Designing a minibinder against dephospho-CoA kinase

A largely helical patch on dephospho-CoA kinase posed a problem of mixed chemistry. Its leucine, methionine and valine side chains lay among arginines, glutamates and other polar residues, so a binder had to cover greasy surface while accommodating the charges around it.

Target sequence: MIICVCGMIGAGKSLYCKGKNGIVSDCDELGDKEKQLDFTLENELKSENIYHITCYPTQKEREIFKNMDVKYIWINTTYSQCRNNILRRGRERDLKNMVAVLQRNEDILNRYLHSEIRFEVIDIFQTNERW

Starting binder, 92 residues: DDDDDKDDDDDDDEQLKAFYYFIEEILEEAEKGNEKDIKKLHKELIAMAEYLIEMVSNPESRKKVKKIYKELKSIDTLDPDNLEKLLDILEQ

Co-folded model of the target and the binder:
């Protein structure tokens, strides 16, 4: 099954996947969205679960995933917590572009809030912030 | 660049650099005249200062962030002049 792990930049998508058994498909490791999607589709039958990490699924991803066994997860970290997470553990490219990163997170959150996708909502940064 | 070695006393420097970059980026937006975005970025800058006051362990660095926080709360509208004043505080 494909598990599409969604959320804002800094929400903890990779941290969520780190504790799971399965193949992880991450654009940051694979280079671009097309290579990530190809990797997900090539490995979909090789493991019980494949975790496809994206902030929000593209139209192309949603169209392809429509005909497959897919579950959508939203990592429900608040906008403010995502900002704080980026400040604490962020990559240099994000820290040097915080205005753009925060504007993108606002767009990602807006897409989620108006989404027709039925997400399973997951909270990871509530009272237990350590991992 | 993927290890916990970045979690020692130099973490204050990294967080202050990120704060400095953010203020510089907002200064660029203010110079372009993006006034709608500036109101939102003012609130974000206040929130970031509040977070850093709790996270920064160095007393001199925390004092700088507290001074910036007080200036931000007293400012009605961010502009290039008051943003440059905030950068000067961090450069002390």
């Amino acid at each position: 099954m494909i598990i599409c792990v969604c959320g804002m930049i800094g929400a903890g998508k990779s941290l969520y996947c780190k504790g799971k058994n399965g193949i992880v498909s991450d654009c940051d490791e694979l280079g671009d969205k097309e290579k990530q999607l190809d990797f997900t589709l090539e490995n979909e039958l090789k493991s019980e679960n494949i975790y496809h990490i994206t902030c929000y699924p593209t139209q192309k991803e949603r169209e392809i995933f429509k005909n497959m066994d897919v579950k959508y997860i939203w990592i429900n970290t608040t906008y403010s917590q995502c900002r704080n997470n980026i400040l604490r553990r962020g990559r240099e490219r994000d820290l040097k572009n915080m205005v753009a990163v925060l504007q993108r997170n606002e767009d990602i959150l807006n897409r989620y809030l108006h989404s027709e996708i039925r997400f399973e909502v997951i909270d990871i940064f509530q009272t237990n912030e350590r991992w | 660049d993927d290890d916990d070695d970045k979690d020692d006393d130099d973490d204050d420097d990294e967080q202050l650099k990120a704060f400095y970059y953010f203020i510089e980026e907002i200064l660029e937006e203010a110079e372009k005249g993006n006034e709608k975005d500036i109101k939102k970025l003012h609130k974000e800058l206040i929130a970031m200062a509040e977070y850093l006051i709790e996270m920064v362990s160095n007393p001199e660095s925390r004092k700088k962030v507290k001074k910036i926080y007080k200036e931000l709360k007293s400012i009605d509208t961010l502009d290039p002049d008051n943003l440059e004043k905030l950068l000067d505080i961090l450069e002390q």

All structures and binding outcomes here came from computational prediction, and none was measured. At each step a script made one or more substitutions in the baseline, meaning the best design up to that point. The first baseline was the starting binder, which the model could not place on the target with confidence.

Step 1 made K40H in helix 2 of the binder, where the lysine had no reliable contacts to assign. Predicted affinity after K40H stood about level with the baseline. The histidine variant also lacked a dependable pose, so little could be learned about the position, and K40 stayed.

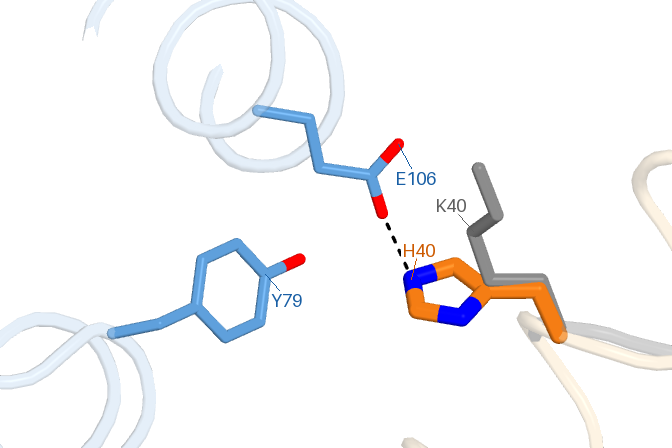
K40H near target Y79 and E106, with the old side chain in gray, the new one in orange and target residues in blue. Here and below, any dashes link polar atoms that lie close in one sampled model; the discussion ignores those that don't recur across predictions.

Step 2 combined F22L+L41T, in binder helices 1 and 2, neither residue yet having known partners. Modelled affinity decreased relative to the baseline, and the pair was dropped. The pose remained uncertain. Both substitutions removed hydrophobic surface, a possible reason, but their effects could not be separated.

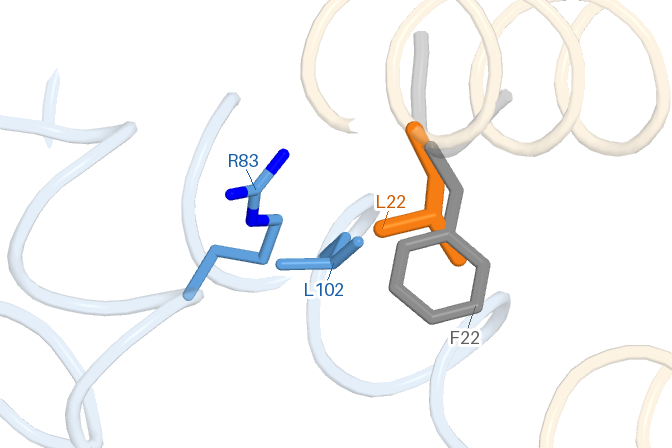
F22L with target R83 and L102, the old binder superposed on the new pose.

Step 3 made E25Q in helix 1, replacing a glutamate whose contacts were likewise unresolved. The binder bearing E25Q outperformed the baseline in the prediction and replaced it. A confident pose appeared, in which Q25 hydrogen-bonded to the backbone of target K96, M98 and V99 and lay against N97 and V99. Glutamine has nearly the shape of glutamate, but its neutral amide can donate hydrogen bonds as well as accept them, which probably suited this stretch of backbone.

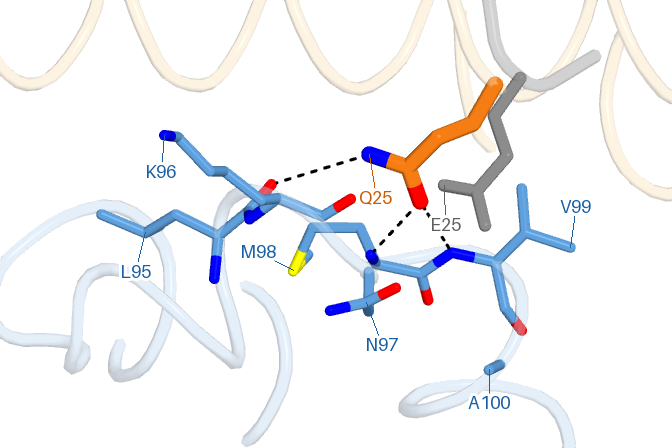
E25Q beside target residues L95 through A100.

Step 4 made D37E+K40R in helix 2. Binder D37 had only grazed target Q103, while K40 rested against target E106 and formed a salt bridge with it. With both applied, binding was expected to persist about unchanged. E37 hydrogen-bonded to Q103, and R40 kept the E106 contacts while adding a hydrogen bond to target Y79. The extra bonds brought no evident gain, perhaps because water served these polar groups equally well, and the pair was not kept.

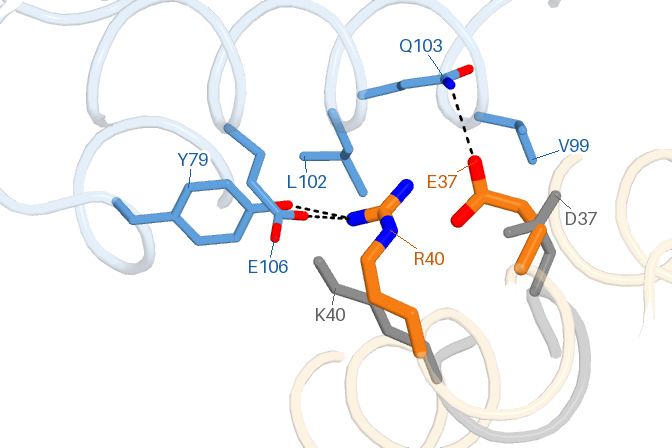
D37E+K40R with target Y79, V99, L102, Q103 and E106.

Step 5 made K6L+A18M. Binder K6, in a loop, had no lasting contact with the target, and A18 in helix 1 sat against target L95. This variant was predicted to bind less tightly than the baseline and was discarded. It no longer had a reliable pose. Methionine may have been too large for the space beside L95, although a contribution from K6L could not be excluded.

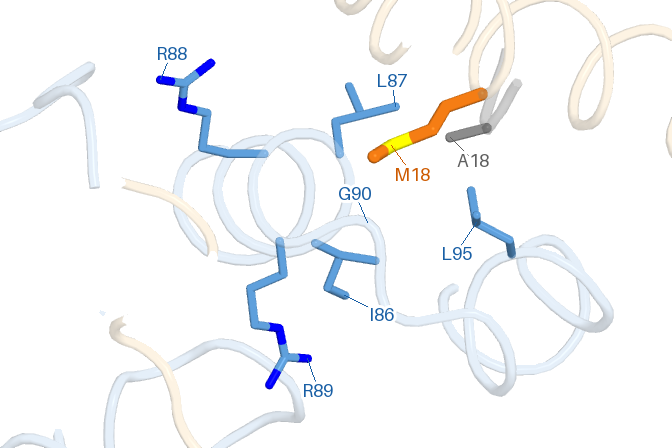
A18M with target I86 through G90 and L95.

Step 6 made A47G in helix 2, where the alanine had been in marginal contact with target R83. Against the baseline, A47G was computed to be stronger, and it was carried forward. The glycine's contact with R83 was just as faint, so the contacts did not explain the gain. Removing the methyl group may have eased the helix's approach to the arginine.

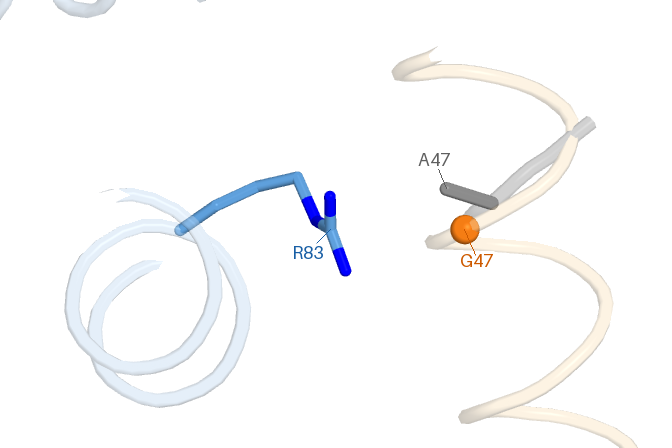
A47G next to target R83.

Step 7 made E44R in helix 2. The binder's glutamate had formed a salt bridge with target R83 and packed against Y79, R83 and L102. Predicted affinity after E44R stood far below the baseline, and E44 was retained. The model could no longer settle on a pose. The likely cause was the charge reversal, which removed an ion pair and set one arginine against another.

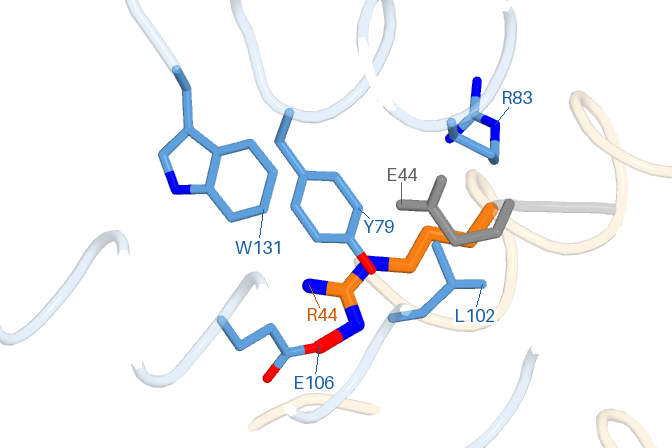
E44R with target Y79, R83, L102, E106 and W131.

Step 8 made E14I+Q15F in helix 1. Binder E14 had no consistent partner, and Q15 brushed target L87 and R88. Modelled affinity increased, and the variant became the baseline. I14 lightly touched target L95, and F15 only skimmed L87 and R88, but the pose shifted. Binder Y21 now packed against L95, Q25 added a hydrogen bond to the L95 backbone, and the G47 backbone bonded to R83, while binder M48 lost its packing with R83. Nonpolar side chains plausibly suited the two target leucines, though the gain could have come from the repositioning, and neither substitution was tested alone.

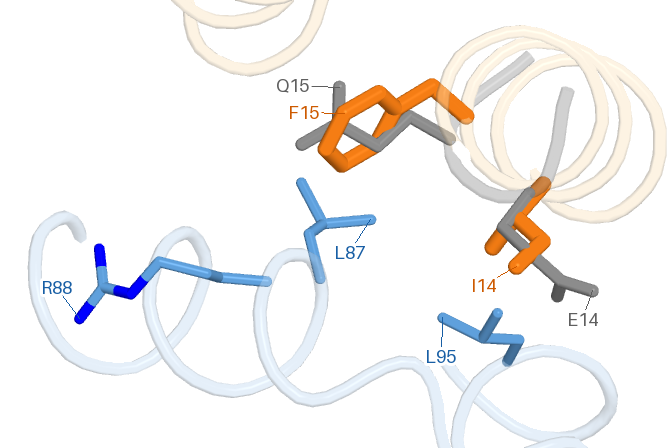
E14I+Q15F with target L87, R88 and L95.

Step 9 made Q25K. The binder's glutamine had been hydrogen-bonding to the backbone of target L95, K96, M98 and V99 and packing against N97 and V99. The binder bearing Q25K was predicted to underperform the baseline by a wide margin and was rejected. Lysine kept only the V99 packing. The pose moved, breaking the hydrogen bonds from the binder's G47 backbone to target R83 and from binder Y51 to target R88. Since both glutamate and lysine had fared worse than glutamine, the site appeared to favor a neutral amide of this length.

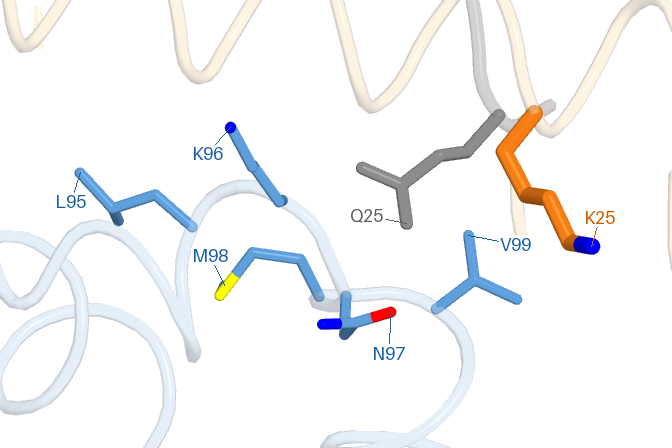
Q25K beside target residues L95 through V99.

Step 10 made D11Q in helix 1, at an aspartate with no persistent target contact. With D11Q applied, binding was expected to strengthen, and the substitution joined the baseline. Q11 just reached target R88, too faint a contact to account for the result. The longer side chain may have helped, as may glutamine's greater tendency to form a helix.

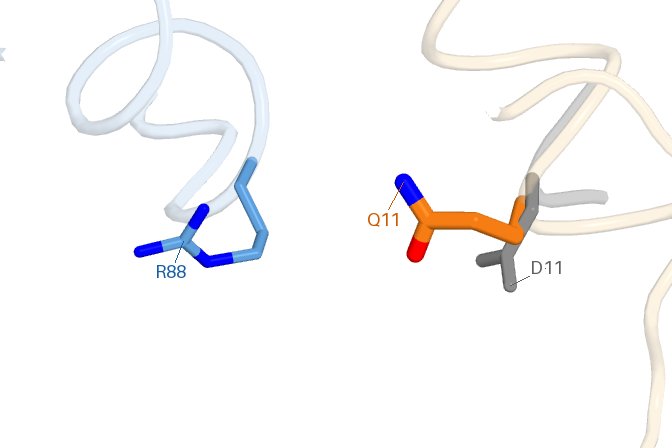
D11Q near target R88.

Step 11 made E29Q+E44H. Binder E29, in helix 1, had grazed target V99, while E44 held its salt bridge to R83 and lay against Y79 and L102. This variant was predicted to bind far less tightly than the baseline and was set aside. Q29 packed against V99, binder D37 gained a hydrogen bond to Q103, and H44 kept the Y79 and L102 packing while hydrogen-bonding to Y79. The R83 salt bridge was gone, making it the main suspect, though this step could not separate the substitutions.

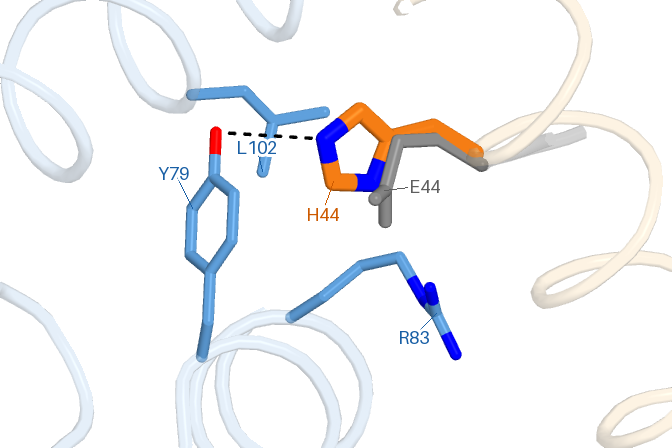
E44H with target Y79, R83 and L102.

Step 12 made D2T+P80I, in a binder loop and helix 4 respectively, where neither residue had steady contact with the target. Compared with the baseline, the pair was computed to be roughly equivalent, and it was not adopted. Both new residues also stayed off the interface, which probably explained the indifference. Binder E29 gained packing against V99 without evident benefit.

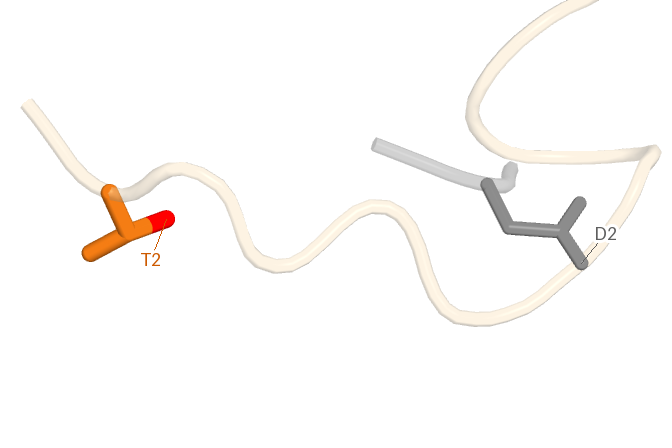
D2T, with the old binder superposed on the new pose and no target residue near enough to draw.

Step 13 made E44H alone, again replacing the glutamate that paired with target R83 and packed against Y79 and L102. Predicted affinity after E44H stood far below the baseline, so E44 remained. Histidine once more kept the packing and hydrogen-bonded to Y79, but made no salt bridge. This substitution was therefore sufficient for a large loss without E29Q. Together with E44R, it suggested that the negative charge mattered and that a new hydrogen bond could not replace it.

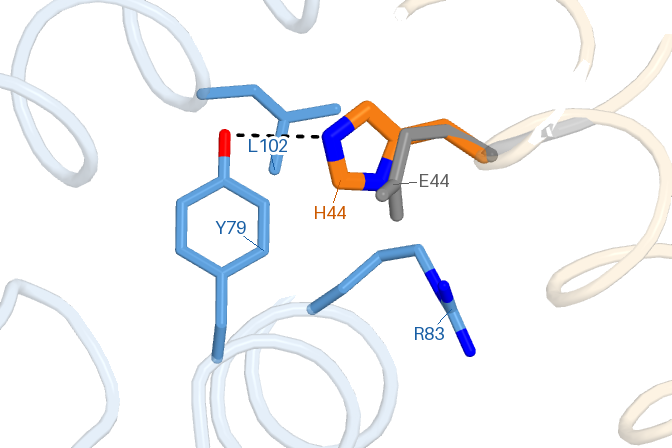
The single substitution E44H with target Y79, R83 and L102.

Step 14 made A18G+D37T. Binder A18 had packed against target L95, and D37 had slight contact with Q103. Modelled affinity increased relative to the baseline, and both were carried forward. G18 lightly touched L87 and L95, and T37 still only grazed Q103. The clearer changes lay elsewhere: binder K17 formed a salt bridge with target E92, M48 regained its packing with R83, and L52 packed against L87. A smaller residue at position 18 may have let the helices settle closer, but the credit could not be divided between the two substitutions.

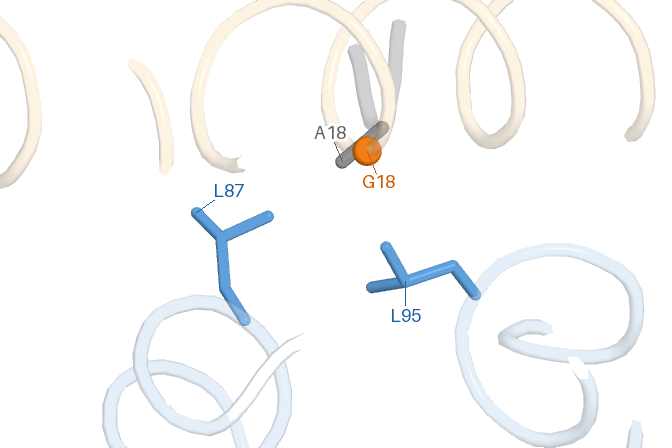
A18G with target L87 and L95.

Step 15 made F15I+G18Y in helix 1. By then binder F15 packed against target L87 and R88, while G18 skimmed L87 and L95. The binder bearing this pair underperformed the baseline in the prediction and was dropped. I15 kept only L87, Y18 packed against L95, and binder E44 gained packing with R83. However, binder Q11 lost a hydrogen bond to the R88 backbone, and both K17 and Y21 lost their polar links to target E92. Tyrosine may have propped helix 1 away from the target, consistent with the earlier methionine result, though losing the phenylalanine ring could also have contributed.

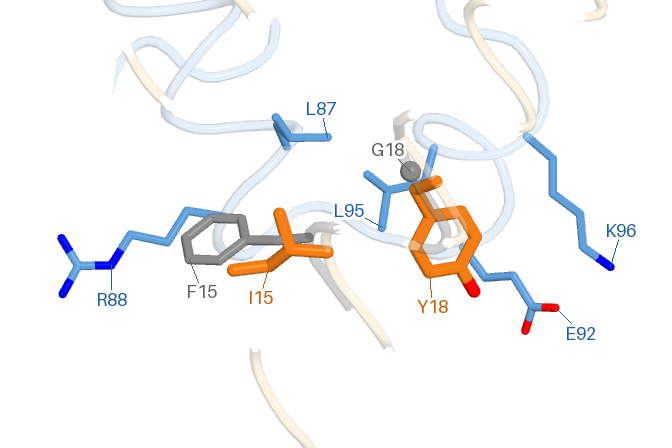
F15I+G18Y with target L87, R88, E92, L95 and K96.

Step 16 made Q25Y+Y51N. Binder Q25 had bonded to the backbone of target L95, K96, M98 and V99 and packed against N97, while Y51 in helix 2 lay against N84 and L87. With both applied, binding was expected to weaken sharply, and the pair was rejected. No trustworthy pose remained. Loss of the glutamine's hydrogen bonds was a likely cause, given Q25K, but the smaller, polar asparagine at position 51 may have added to the damage.

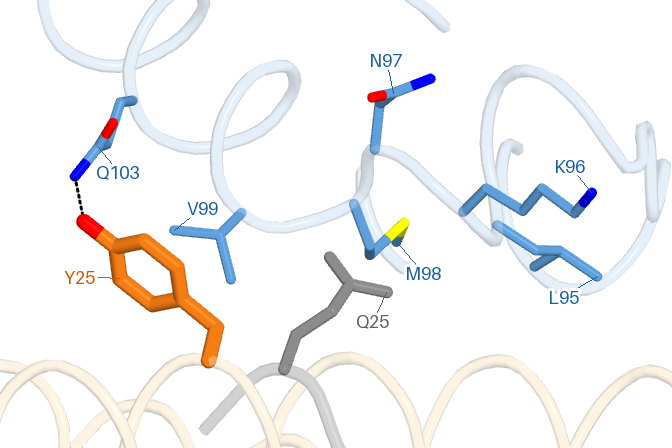
Q25Y with target L95 through V99 and Q103.

Step 17 made K17E+L52K. Binder K17, in helix 1, had formed the salt bridge with target E92, and L52, in helix 2, had packed against L87. This variant was predicted to bind much less tightly than the baseline and was discarded. Its placement on the target became uncertain. One substitution put an acid opposite an acid and the other put a charge against a leucine, so either could have been responsible.

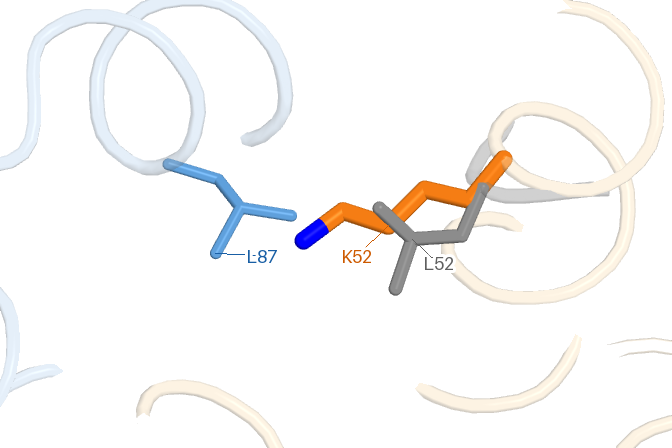
L52K near target L87, the variant superposed on the earlier design's pose.

Step 18 made Y21L+P80I. Binder Y21, in helix 1, had hydrogen-bonded to target E92 and packed against L95 and K96, while P80 had no regular partner. Against the baseline, the pair was computed to be about equivalent, and it was not kept. L21 retained only the L95 packing, and I80 again stayed clear of the target. The tyrosine's hydrogen bond and K96 contact thus seemed dispensable, at least while L95 stayed covered.

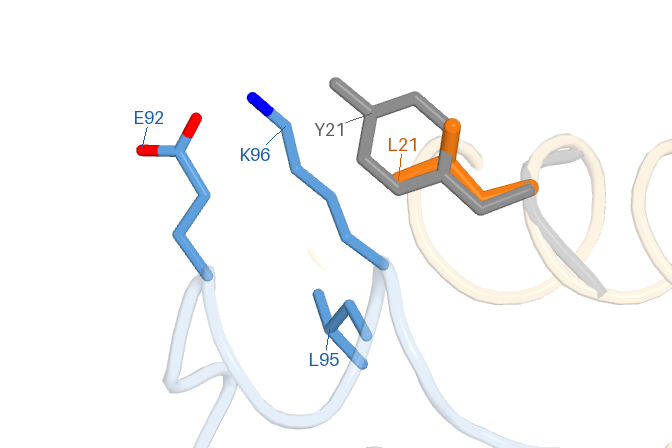
Y21L with target E92, L95 and K96.

Step 19 made Y51A, replacing the binder ring that lay against target N84 and L87. Predicted affinity after Y51A stood below the baseline, and Y51 was retained. Alanine still contacted N84 but lost L87, and the salt bridge between K17 and E92 disappeared. Binder M48 gained packing with target M98, and binder M55 with L87 and R88, but these apparently did not compensate. The ring probably helped by covering L87.

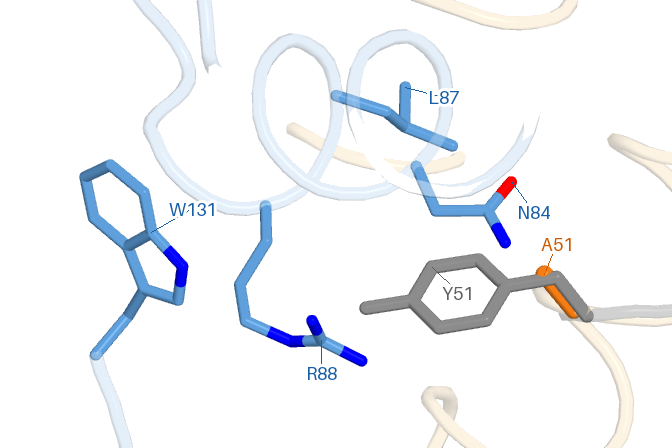
Y51A with target N84, L87, R88 and W131.

The best design overall was the one from step 14, carrying D11Q+E14I+Q15F+A18G+Q25Q's parent change E25Q+D37T+A47G. It was predicted to bind far better than the starting binder, with a confident interface formed by helices 1 and 2.

Final sequence: DDDDDKDDDDQDDIFLKGFYYFIEQILEEAEKGNEKTIKKLHKELIGMAEYLIEMVSNPESRKKVKKIYKELKSIDTLDPDNLEKLLDILEQ

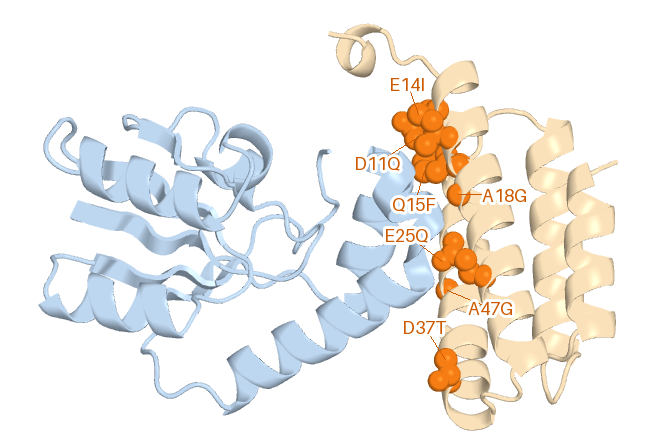
The final complex, with the target in pale blue, the binder in pale orange and side chains that differ from the start as orange spheres.

For this target, the predictions most clearly favored two polar anchors on the binder: glutamine at position 25, bonding to the backbone of target L95, K96, M98 and V99, and glutamate at position 44, pairing with target R83. Every replacement for either brought a large predicted loss. Around them lay salt bridges from binder K17 to target E92 and from K40 to E106, the latter apparently tolerating arginine, and a hydrogen bond from Q11 to the R88 backbone.

The preferred packing residues were large and hydrophobic. Binder F15, M48, Y51 and L52 surrounded target L87, Y21 covered L95, F22 met M98, V99 and L102, and L41 met V99. Of these, only Y51 was changed alone, and position 21 appeared to accept leucine. Glycine was favored at position 47, whose backbone bonded to R83, and tentatively at position 18. The predictions argued against losing the amide at 25 or the acid at 44, or shrinking Y51. With less certainty, they also argued against bulk at 18, a negative charge facing E92 and a lysine against L87.